# Design review: a minibinder against archaeal TFIIEα

The target is the alpha subunit of transcription initiation factor IIE from Nitrososphaerota, possibly a single domain of the protein.

Target sequence: MIDKYEDPFVKISYMIGGDEYLKVARSLLKSQDGTDEEIASSTGLRINMVRKVLYDLFGKALITGVRVKDERKGWFVYRWRSRRDEVENFIENQKKRLVKDFNRD

Starting binder, 82 residues: PEEILKEIKELLEELAKSEDPEEQRKIIQRIIKKIREGAKKSKDSKKFLAKVKKAIINLAPKLLQYVFFVLMSGLQEVEAAQ

Structure prediction before any mutation:
Amino acid sequence: MIDKYEDPFVKISYMIGGDEYLKVARSLLKSQDGTDEEIASSTGLRINMVRKVLYDLFGKALITGVRVKDERKGWFVYRWRSRRDEVENFIENQKKRLVKDFNRD
Amino acid sequence: PEEILKEIKELLEELAKSEDPEEQRKIIQRIIKKIREGAKKSKDSKKFLAKVKKAIINLAPKLLQYVFFVLMSGLQEVEAAQ
């Protein structure tokens, strides 16, 4: 259940897609970053659901991903990270631009 | 389409008063559904969506920042689907 005092990143994610988005967002804040497999293990969600959530949040610029080598396999995996530190400033700047453009028109 | 726009404005006022994230999400979902419906039924969907954008911006000072972001993101998705 989501709390009204929850981190804005978690609230935004929840409002986009509900409980699955909530679980993924909380996992990212708790772990600082994570792979899709780590997040699936942490949340209990199926991997395809986790990937859907991550790509949607990435497309909305709410998370970022860095390719890193998997130390055991030597191939690249994405480690996903919340952009919570940036999201409030981004939203405020977007709001200011839209209000300014509306008033000019 | 004018009745749908009126319903959207009423939902936006309701959303501005809400502090409960579960309630906020439900209202946002209803708004986005109505936006899609109005755009589908309108002869000029771009004009309808511009009116919706105007309504959201008019209420922006009363909307929590993350609520505003989610609404604009949803509107953008409907715009792209046209």

The site is largely helical. Target residues Pro8 to Gly18 form one side, with Ile12, Tyr14 and Met15 prominent, and Phe90 to Phe102 form the other. Target Asp56, Lys60 and Leu62 complete the surface. The binder meets it with helices 2, 3 and 4.

All structures and binding effects here, however plausible, are computed predictions rather than measurements. Each variant is made from the incumbent, the best design so far, and compared with it. Changes always refer to the binder.

## 1. Positions 25, 66 and 77

With arginine 25 changed to tryptophan, tyrosine 66 to asparagine and glutamate 77 to aspartate, the modelled interface deteriorates sharply. No reliable binding mode emerges. In the incumbent, Arg25 hydrogen-bonds to the target's Tyr14 backbone, Tyr66 covers target Lys11, Ile12 and Met15, and Glu77 forms a salt bridge with target Lys60. Any of these may be disrupted, and the starting design stays.

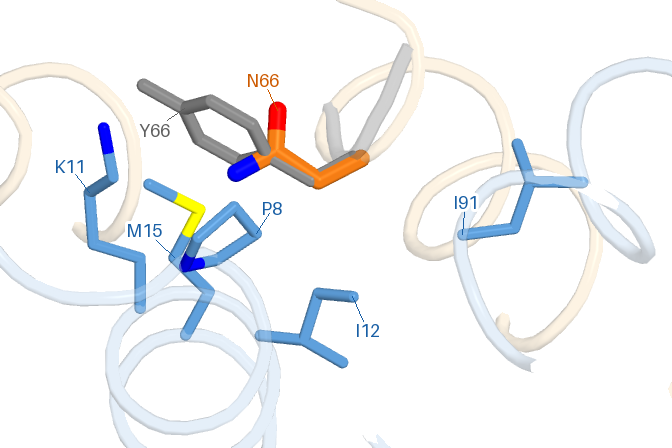
Tyrosine 66 to asparagine, overlaid on the earlier pose near target Lys11, Ile12 and Met15, with the old side chain gray, the new one orange and target residues blue. Throughout, dashed lines are the polar contacts of just the one model drawn; the text goes by what most predictions agree on, which may be fewer bonds.

## 2. Positions 24, 66 and 69

Changing glutamine 24 to leucine, tyrosine 66 to tryptophan and phenylalanine 69 to leucine is predicted to be very damaging. The variant cannot be placed with confidence. The incumbent's Gln24 lies against target Met15, and its Phe69 sits among target Ile12, Leu62, Phe90 and Ile91. Leucine may underfill that hydrophobic pocket, or tryptophan may crowd position 66.

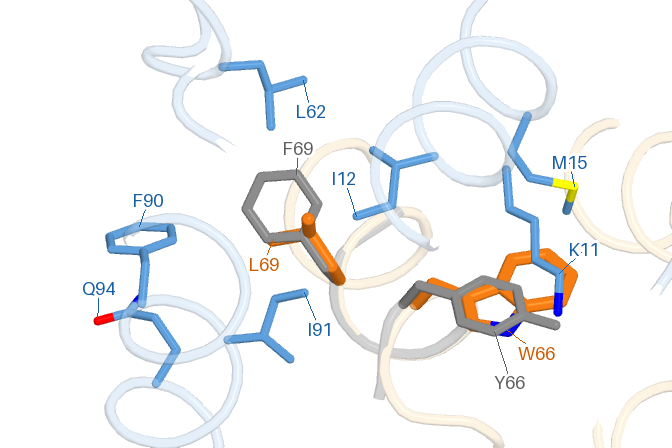
Phenylalanine 69 to leucine and tyrosine 66 to tryptophan, with target Ile12, Met15, Leu62, Phe90 and Ile91.

## 3. Positions 22, 54 and 70

Glutamate 22 to leucine, lysine 54 to leucine and valine 70 to phenylalanine are together strongly disfavored by the calculation. The original side chains meet the target at Tyr14, at Phe102, and at Ile12 and Met15, respectively. An aromatic ring may not fit where the compact valine sits, but without a dependable pose the cause stays open.

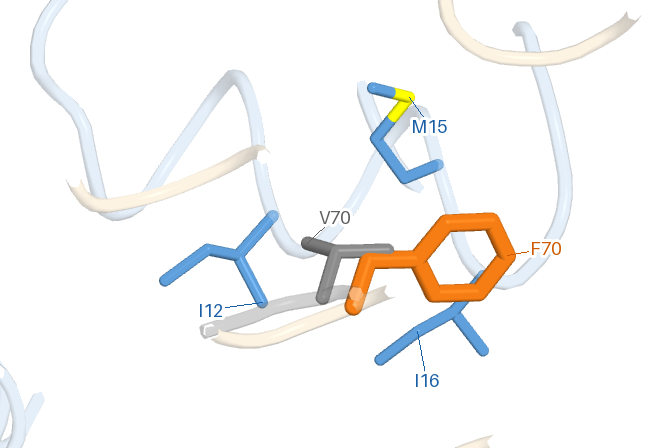
Valine 70 to phenylalanine beside target Ile12, Met15 and Ile16.

## 4. Positions 25, 51 and 65

For arginine 25 to tryptophan, lysine 51 to arginine and glutamine 65 to serine, the predicted effect is negative. Binder Trp25 lies over target Tyr14, Met15, Gly17 and Gly18 but lacks arginine's backbone hydrogen bond. Ser65 still bonds to target Glu92 but loses the packing there, and position 51 has no lasting contact either way.

Binder Leu63 gains a backbone bond to target Lys95, while Tyr66 leaves target Lys11 and Val70 leaves target Ile12. The losses apparently outweigh the gains.

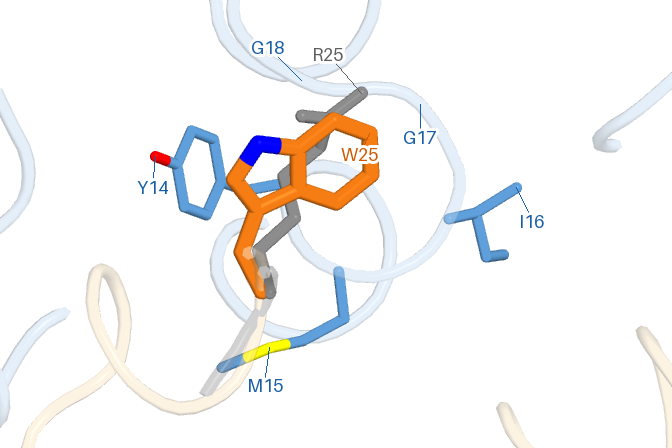
Arginine 25 to tryptophan against target residues Tyr14 to Gly18.

## 5. Positions 25, 54 and 68

The modelled interface deteriorates with arginine 25 to lysine, lysine 54 to leucine and phenylalanine 68 to tryptophan. Binder Leu54 still meets target Phe102, and Trp68 still meets target Lys95 and Leu98. Lys25 keeps the charge but gives up the backbone bond to target Tyr14 and the contact with Gly18. Extra packing by binder Pro21 and Gln65, and relief of the repulsion between binder Glu77 and target Asp56, do not compensate.

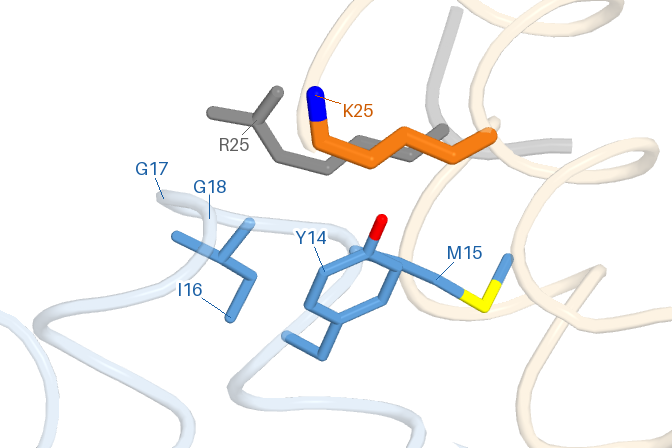
Arginine 25 to lysine near target Tyr14, Met15 and Gly18.

## 6. Position 25

On its own, arginine 25 to tryptophan is predicted to be severely damaging. No trustworthy pose remains. Arginine's flexible, hydrogen-bonding side chain probably suits the exposed backbone at this end of the target helix better than a rigid ring does. Why variant 4 retains a pose with the same change is unexplained.

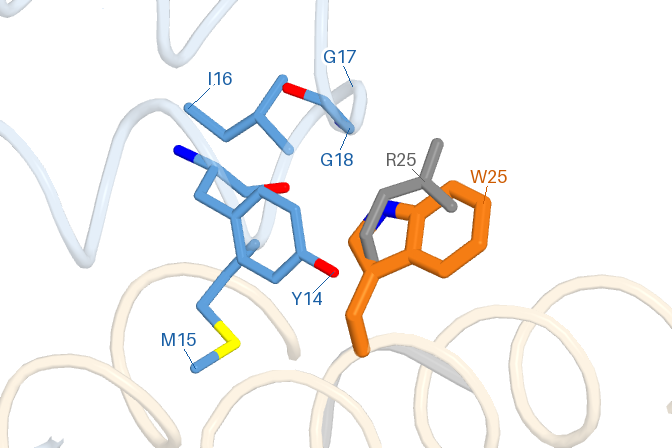
Arginine 25 to tryptophan beside target Tyr14, Met15, Gly17 and Gly18.

## 7. Positions 25, 63 and 77

Combining arginine 25 to leucine, leucine 63 to glutamate and glutamate 77 to arginine has a large negative predicted effect. The binder's placement becomes uncertain. Leucine's side chain cannot replace the Arg25 hydrogen bond, and Arg77 would face target Lys60 with a like charge. Leu63, in a binder loop, only grazes target Lys95 in the incumbent, so it has less to lose.

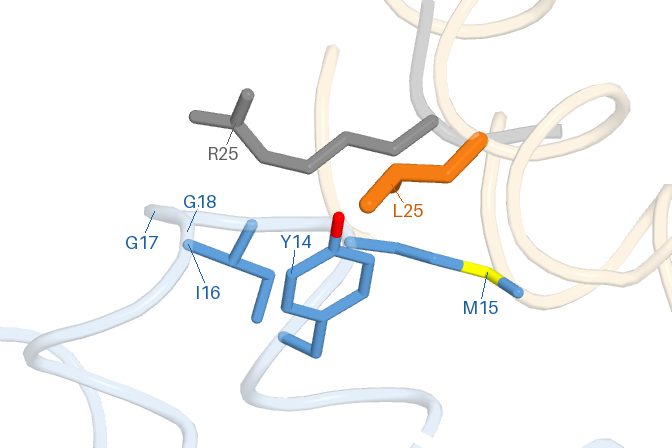
Arginine 25 to leucine, overlaid on the earlier pose near target Tyr14 to Gly18.

## 8. Position 66

Tyrosine 66 to methionine is favored by the calculation. At this helix 4 position, methionine keeps target Ile12 and Met15 and reaches Pro8 in place of Lys11. A flexible nonpolar chain plausibly fits this patch better than a rigid ring.

Binder Arg25 also moves its hydrogen bonding from the target's Tyr14 backbone to that of Met15 and Ile16, and binder Leu63 gains a backbone bond to target Lys95. This variant becomes the incumbent.

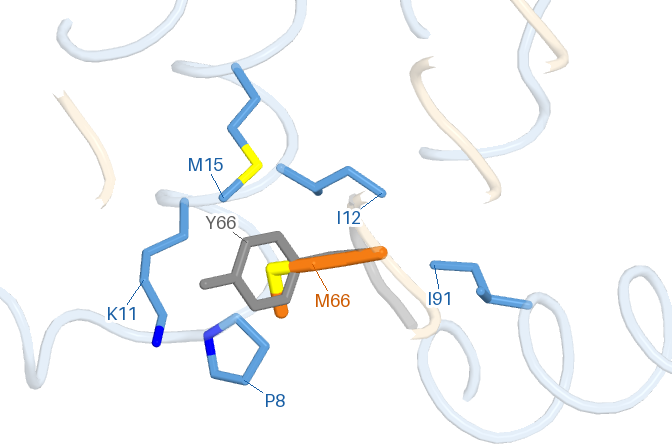
Tyrosine 66 to methionine among target Pro8, Lys11, Ile12 and Met15.

## 9. Positions 19, 67 and 72

Glutamate 19 to glutamine, valine 67 to alanine and methionine 72 to isoleucine are predicted to be damaging as a set. Binder position 19 stays clear of the target, Ala67 retains little of valine's contact with target Met15, and Ile72 still meets target Leu98. The unchanged Arg25 loses its backbone bonds and its contact with target Gly17, which may explain the decline. The incumbent stands.

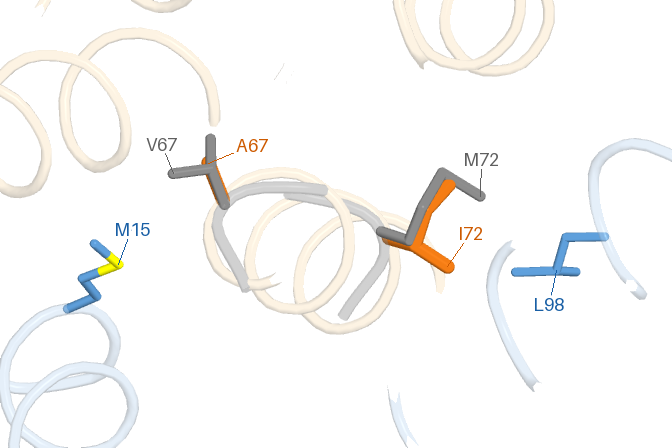
Methionine 72 to isoleucine and valine 67 to alanine, with target Leu98 and Met15.

## 10. Position 68

When phenylalanine 68 is changed to tryptophan, the predicted effect is negative. Either ring rests on target Lys95 and Leu98, but binder Met72 now loses its own contact with Leu98. The larger ring seems to displace a neighbor without finding a new partner. Variant 5 carries the same change without that loss, so this explanation is tentative.

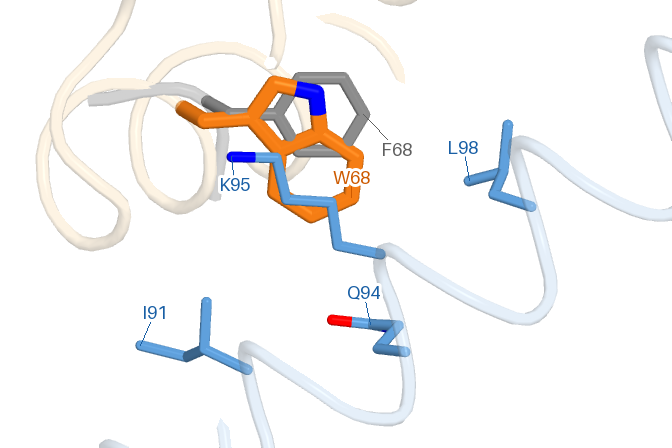
Phenylalanine 68 to tryptophan beside target Ile91, Gln94, Lys95 and Leu98.

## 11. Positions 19, 63 and 65

With glutamate 19 to aspartate, leucine 63 to phenylalanine and glutamine 65 to alanine, the modelled interface improves. Binder Asp19 makes no steady contact, and Phe63 preserves the backbone bond to target Lys95. The incumbent's Gln65 lies against target Glu92 and Lys95, whereas Ala65 meets Ile91 and Glu92. A smaller residue may let helix 4 settle closer, though no single change can take the credit. All three carry forward.

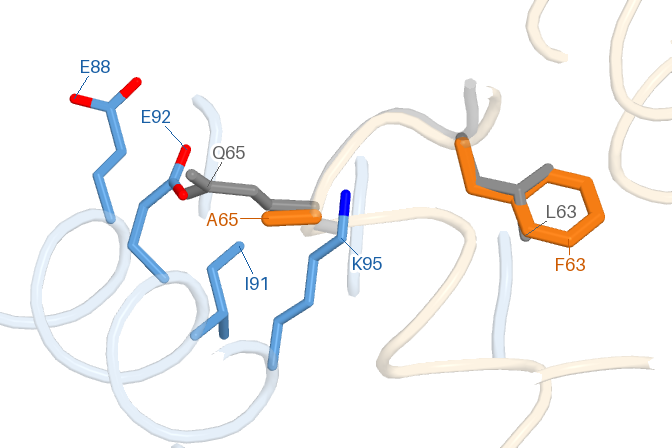
Glutamine 65 to alanine and leucine 63 to phenylalanine near target Ile91, Glu92 and Lys95.

## 12. Positions 21, 22 and 73

The calculation heavily disfavors proline 21 to glutamate, glutamate 22 to histidine and serine 73 to glutamate. It finds no convincing arrangement of the complex. In the incumbent, Pro21 and Glu22 contact target Ile2, Glu22 also meets target Tyr14, and Ser73 touches target Lys60. Losing proline may alter the start of helix 2, or glutamate may be too large at 73 despite the nearby positive charge.

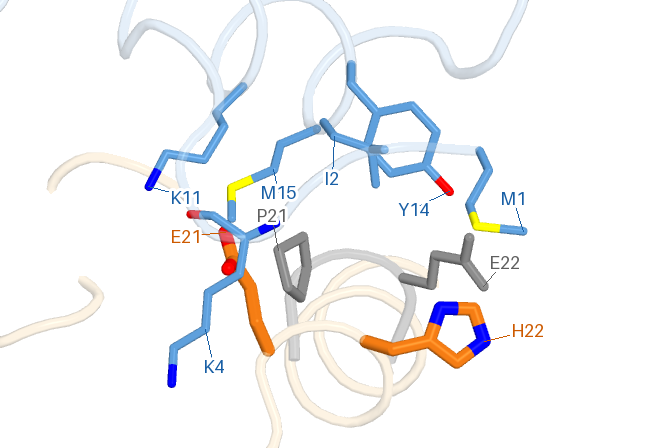
Glutamate 22 to histidine and proline 21 to glutamate, overlaid on the earlier pose near target Ile2 and Tyr14.

## 13. Positions 53, 57 and 68

Lysine 53 to alanine, isoleucine 57 to alanine and phenylalanine 68 to leucine make the modelled interface deteriorate greatly. Between them, the original side chains cover target Lys95, Leu98, Val99 and Phe102 along one helix face. Shrinking all three probably removes too much nonpolar surface, though the variant has no reliable pose to confirm this.

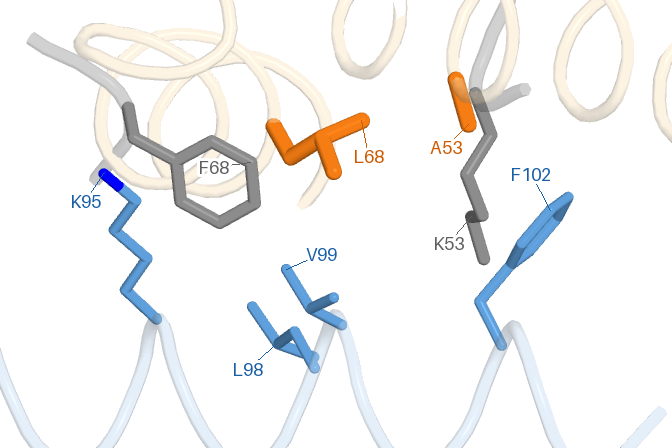
Phenylalanine 68 to leucine and lysine 53 to alanine, overlaid on the earlier pose beside target Lys95, Leu98, Val99 and Phe102.

## 14. Positions 22, 25 and 64

The predicted effect of glutamate 22 to alanine, arginine 25 to lysine and leucine 64 to phenylalanine is strongly negative. Binder Ala22 only skims target Ile2 and Tyr14, and Lys25 loses the backbone bonds to target Met15 and Ile16. Phe64 drops leucine's faint contact with target Lys95, and binder Phe69 no longer touches target Lys60. Much of the damage appears to fall on helix 2.

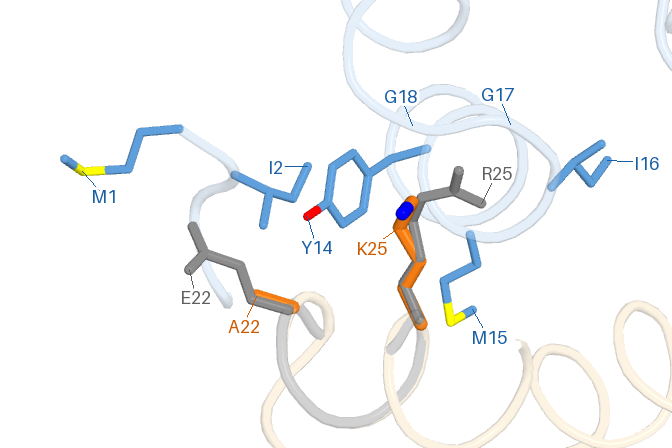
Arginine 25 to lysine and glutamate 22 to alanine, with target Ile2, Tyr14, Met15 and Ile16.

## 15. Position 25

Arginine 25 to lysine, taken alone, is disfavored by the calculation. Lysine still lies against target Tyr14, Met15 and Gly18, but loses Gly17 and the backbone hydrogen bonds. Charge is evidently insufficient, and arginine's broad guanidinium group probably reaches carbonyls that an amine misses. The decline is milder than in variant 14, suggesting an added cost there from position 22, 64 or both.

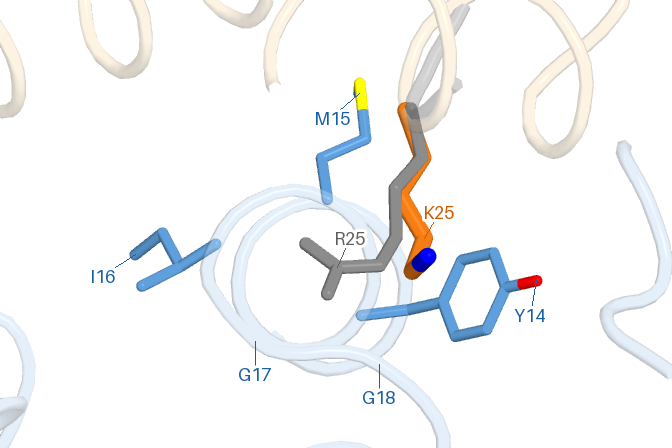
Arginine 25 to lysine against target Tyr14 to Gly18.

## 16. Positions 64, 65 and 67

Leucine 64 to serine, alanine 65 to serine and valine 67 to alanine are predicted to be advantageous. Local contacts hardly explain why: binder position 64 still brushes target Lys95, 65 meets Ile91 and Glu92, and 67 brushes Met15.

Farther off, binder Pro21 gains target Met15, and Glu22 bonds to the target's Ile2 backbone, suggesting a subtle reseating. Ser65 and Ala67 also occur in the disfavored variants 4 and 9, respectively, so the gain belongs to this combination, which becomes the incumbent.

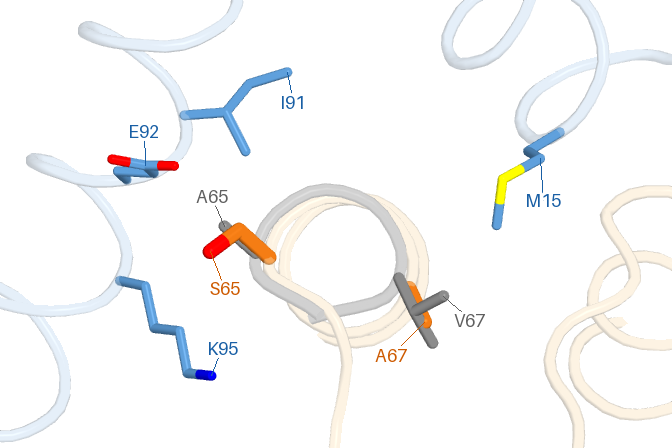
Alanine 65 to serine and valine 67 to alanine near target Met15, Ile91, Glu92 and Lys95.

## 17. Positions 28, 70 and 77

After isoleucine 28 to valine, valine 70 to serine and glutamate 77 to arginine, the modelled interface deteriorates drastically. No credible pose is found. The incumbent's Ile28 only grazes target Met15, but its Val70 nestles against target Ile12, Met15 and Ile16, a poor setting for a hydroxyl. Arg77 might suit target Asp56, yet would forfeit the salt bridge to Lys60.

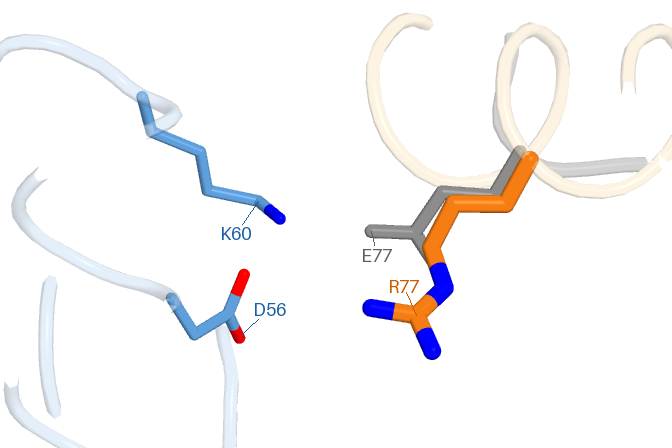
Glutamate 77 to arginine, overlaid on the earlier pose beside target Asp56 and Lys60.

## 18. Positions 25, 68 and 70

Arginine 25 to methionine, phenylalanine 68 to alanine and valine 70 to glycine are predicted to be highly damaging. The binder has no well-defined placement. These changes remove the group that bonds to the target backbone, the ring on target Lys95 and Leu98, and the side chain on target Ile12, Met15 and Ile16. Glycine may also destabilize helix 4.

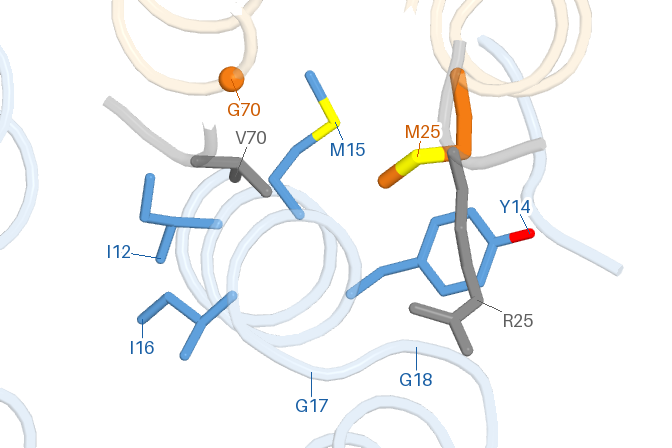
Arginine 25 to methionine and valine 70 to glycine, with target Ile12, Tyr14, Met15 and Ile16.

## 19. Positions 25, 66 and 72

Arginine 25 to leucine, methionine 66 to histidine and methionine 72 to leucine are strongly disfavored by the calculation. The pose is unresolved. The incumbent's Met66 covers target Pro8, Lys11, Ile12 and Met15, a largely nonpolar surface that may suit histidine poorly, and its Met72 meets target Leu98. Losing Arg25 could itself account for much of the decline.

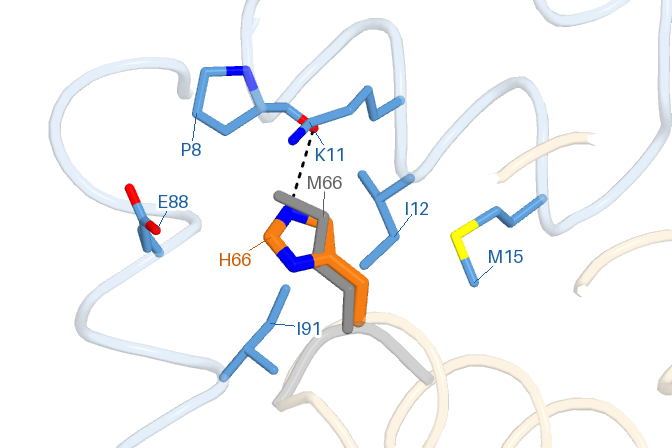
Methionine 66 to histidine among target Pro8, Lys11, Ile12 and Met15.

## The resulting design

Variant 16 is the best overall, with a confidently modelled interface and a large predicted advantage over the start. It differs at binder Asp19, Phe63, Ser64, Ser65, Met66 and Ala67.

Final sequence: PEEILKEIKELLEELAKSDDPEEQRKIIQRIIKKIREGAKKSKDSKKFLAKVKKAIINLAPKFSSMAFFVLMSGLQEVEAAQ

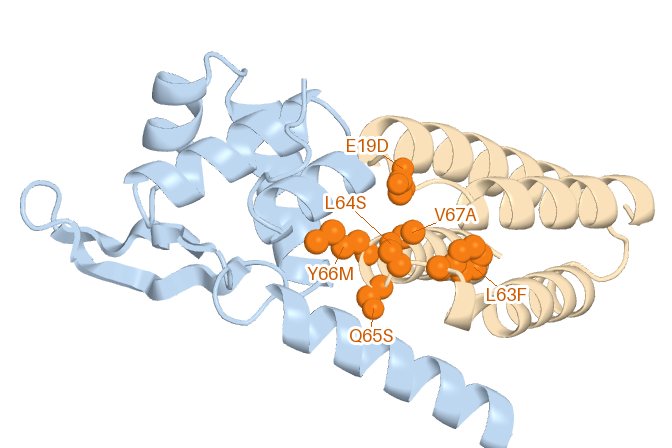
The final complex, with the target pale blue, the binder pale orange and side chains that differ from the start as orange spheres.

## What the target wants

The predictions favor arginine at binder position 25, bonding to the target backbone at Met15 and Ile16, and methionine at 66 over target Pro8, Ile12 and Met15. They prefer phenylalanine to tryptophan at 68, against target Lys95 and Leu98. These preferences each rest on an isolated change.

Combined changes give weaker support to the rest. The favored binder keeps Phe69 in the pocket of target Ile12, Leu62, Phe90 and Ile91, a compact Val70 beside target Ile16, and Met72 on target Leu98. Its Lys53, Lys54 and Ile57 cover target Phe102, while Glu22 holds the target's N-terminus and Glu77 pairs with target Lys60. Small residues at 64, 65 and 67 do well together.

The calculations advise against replacing Arg25, even with lysine. More tentatively, they discourage putting bulkier rings or polar groups in the nonpolar core of helix 4, trimming several packing residues at once, and reversing the charge at position 77.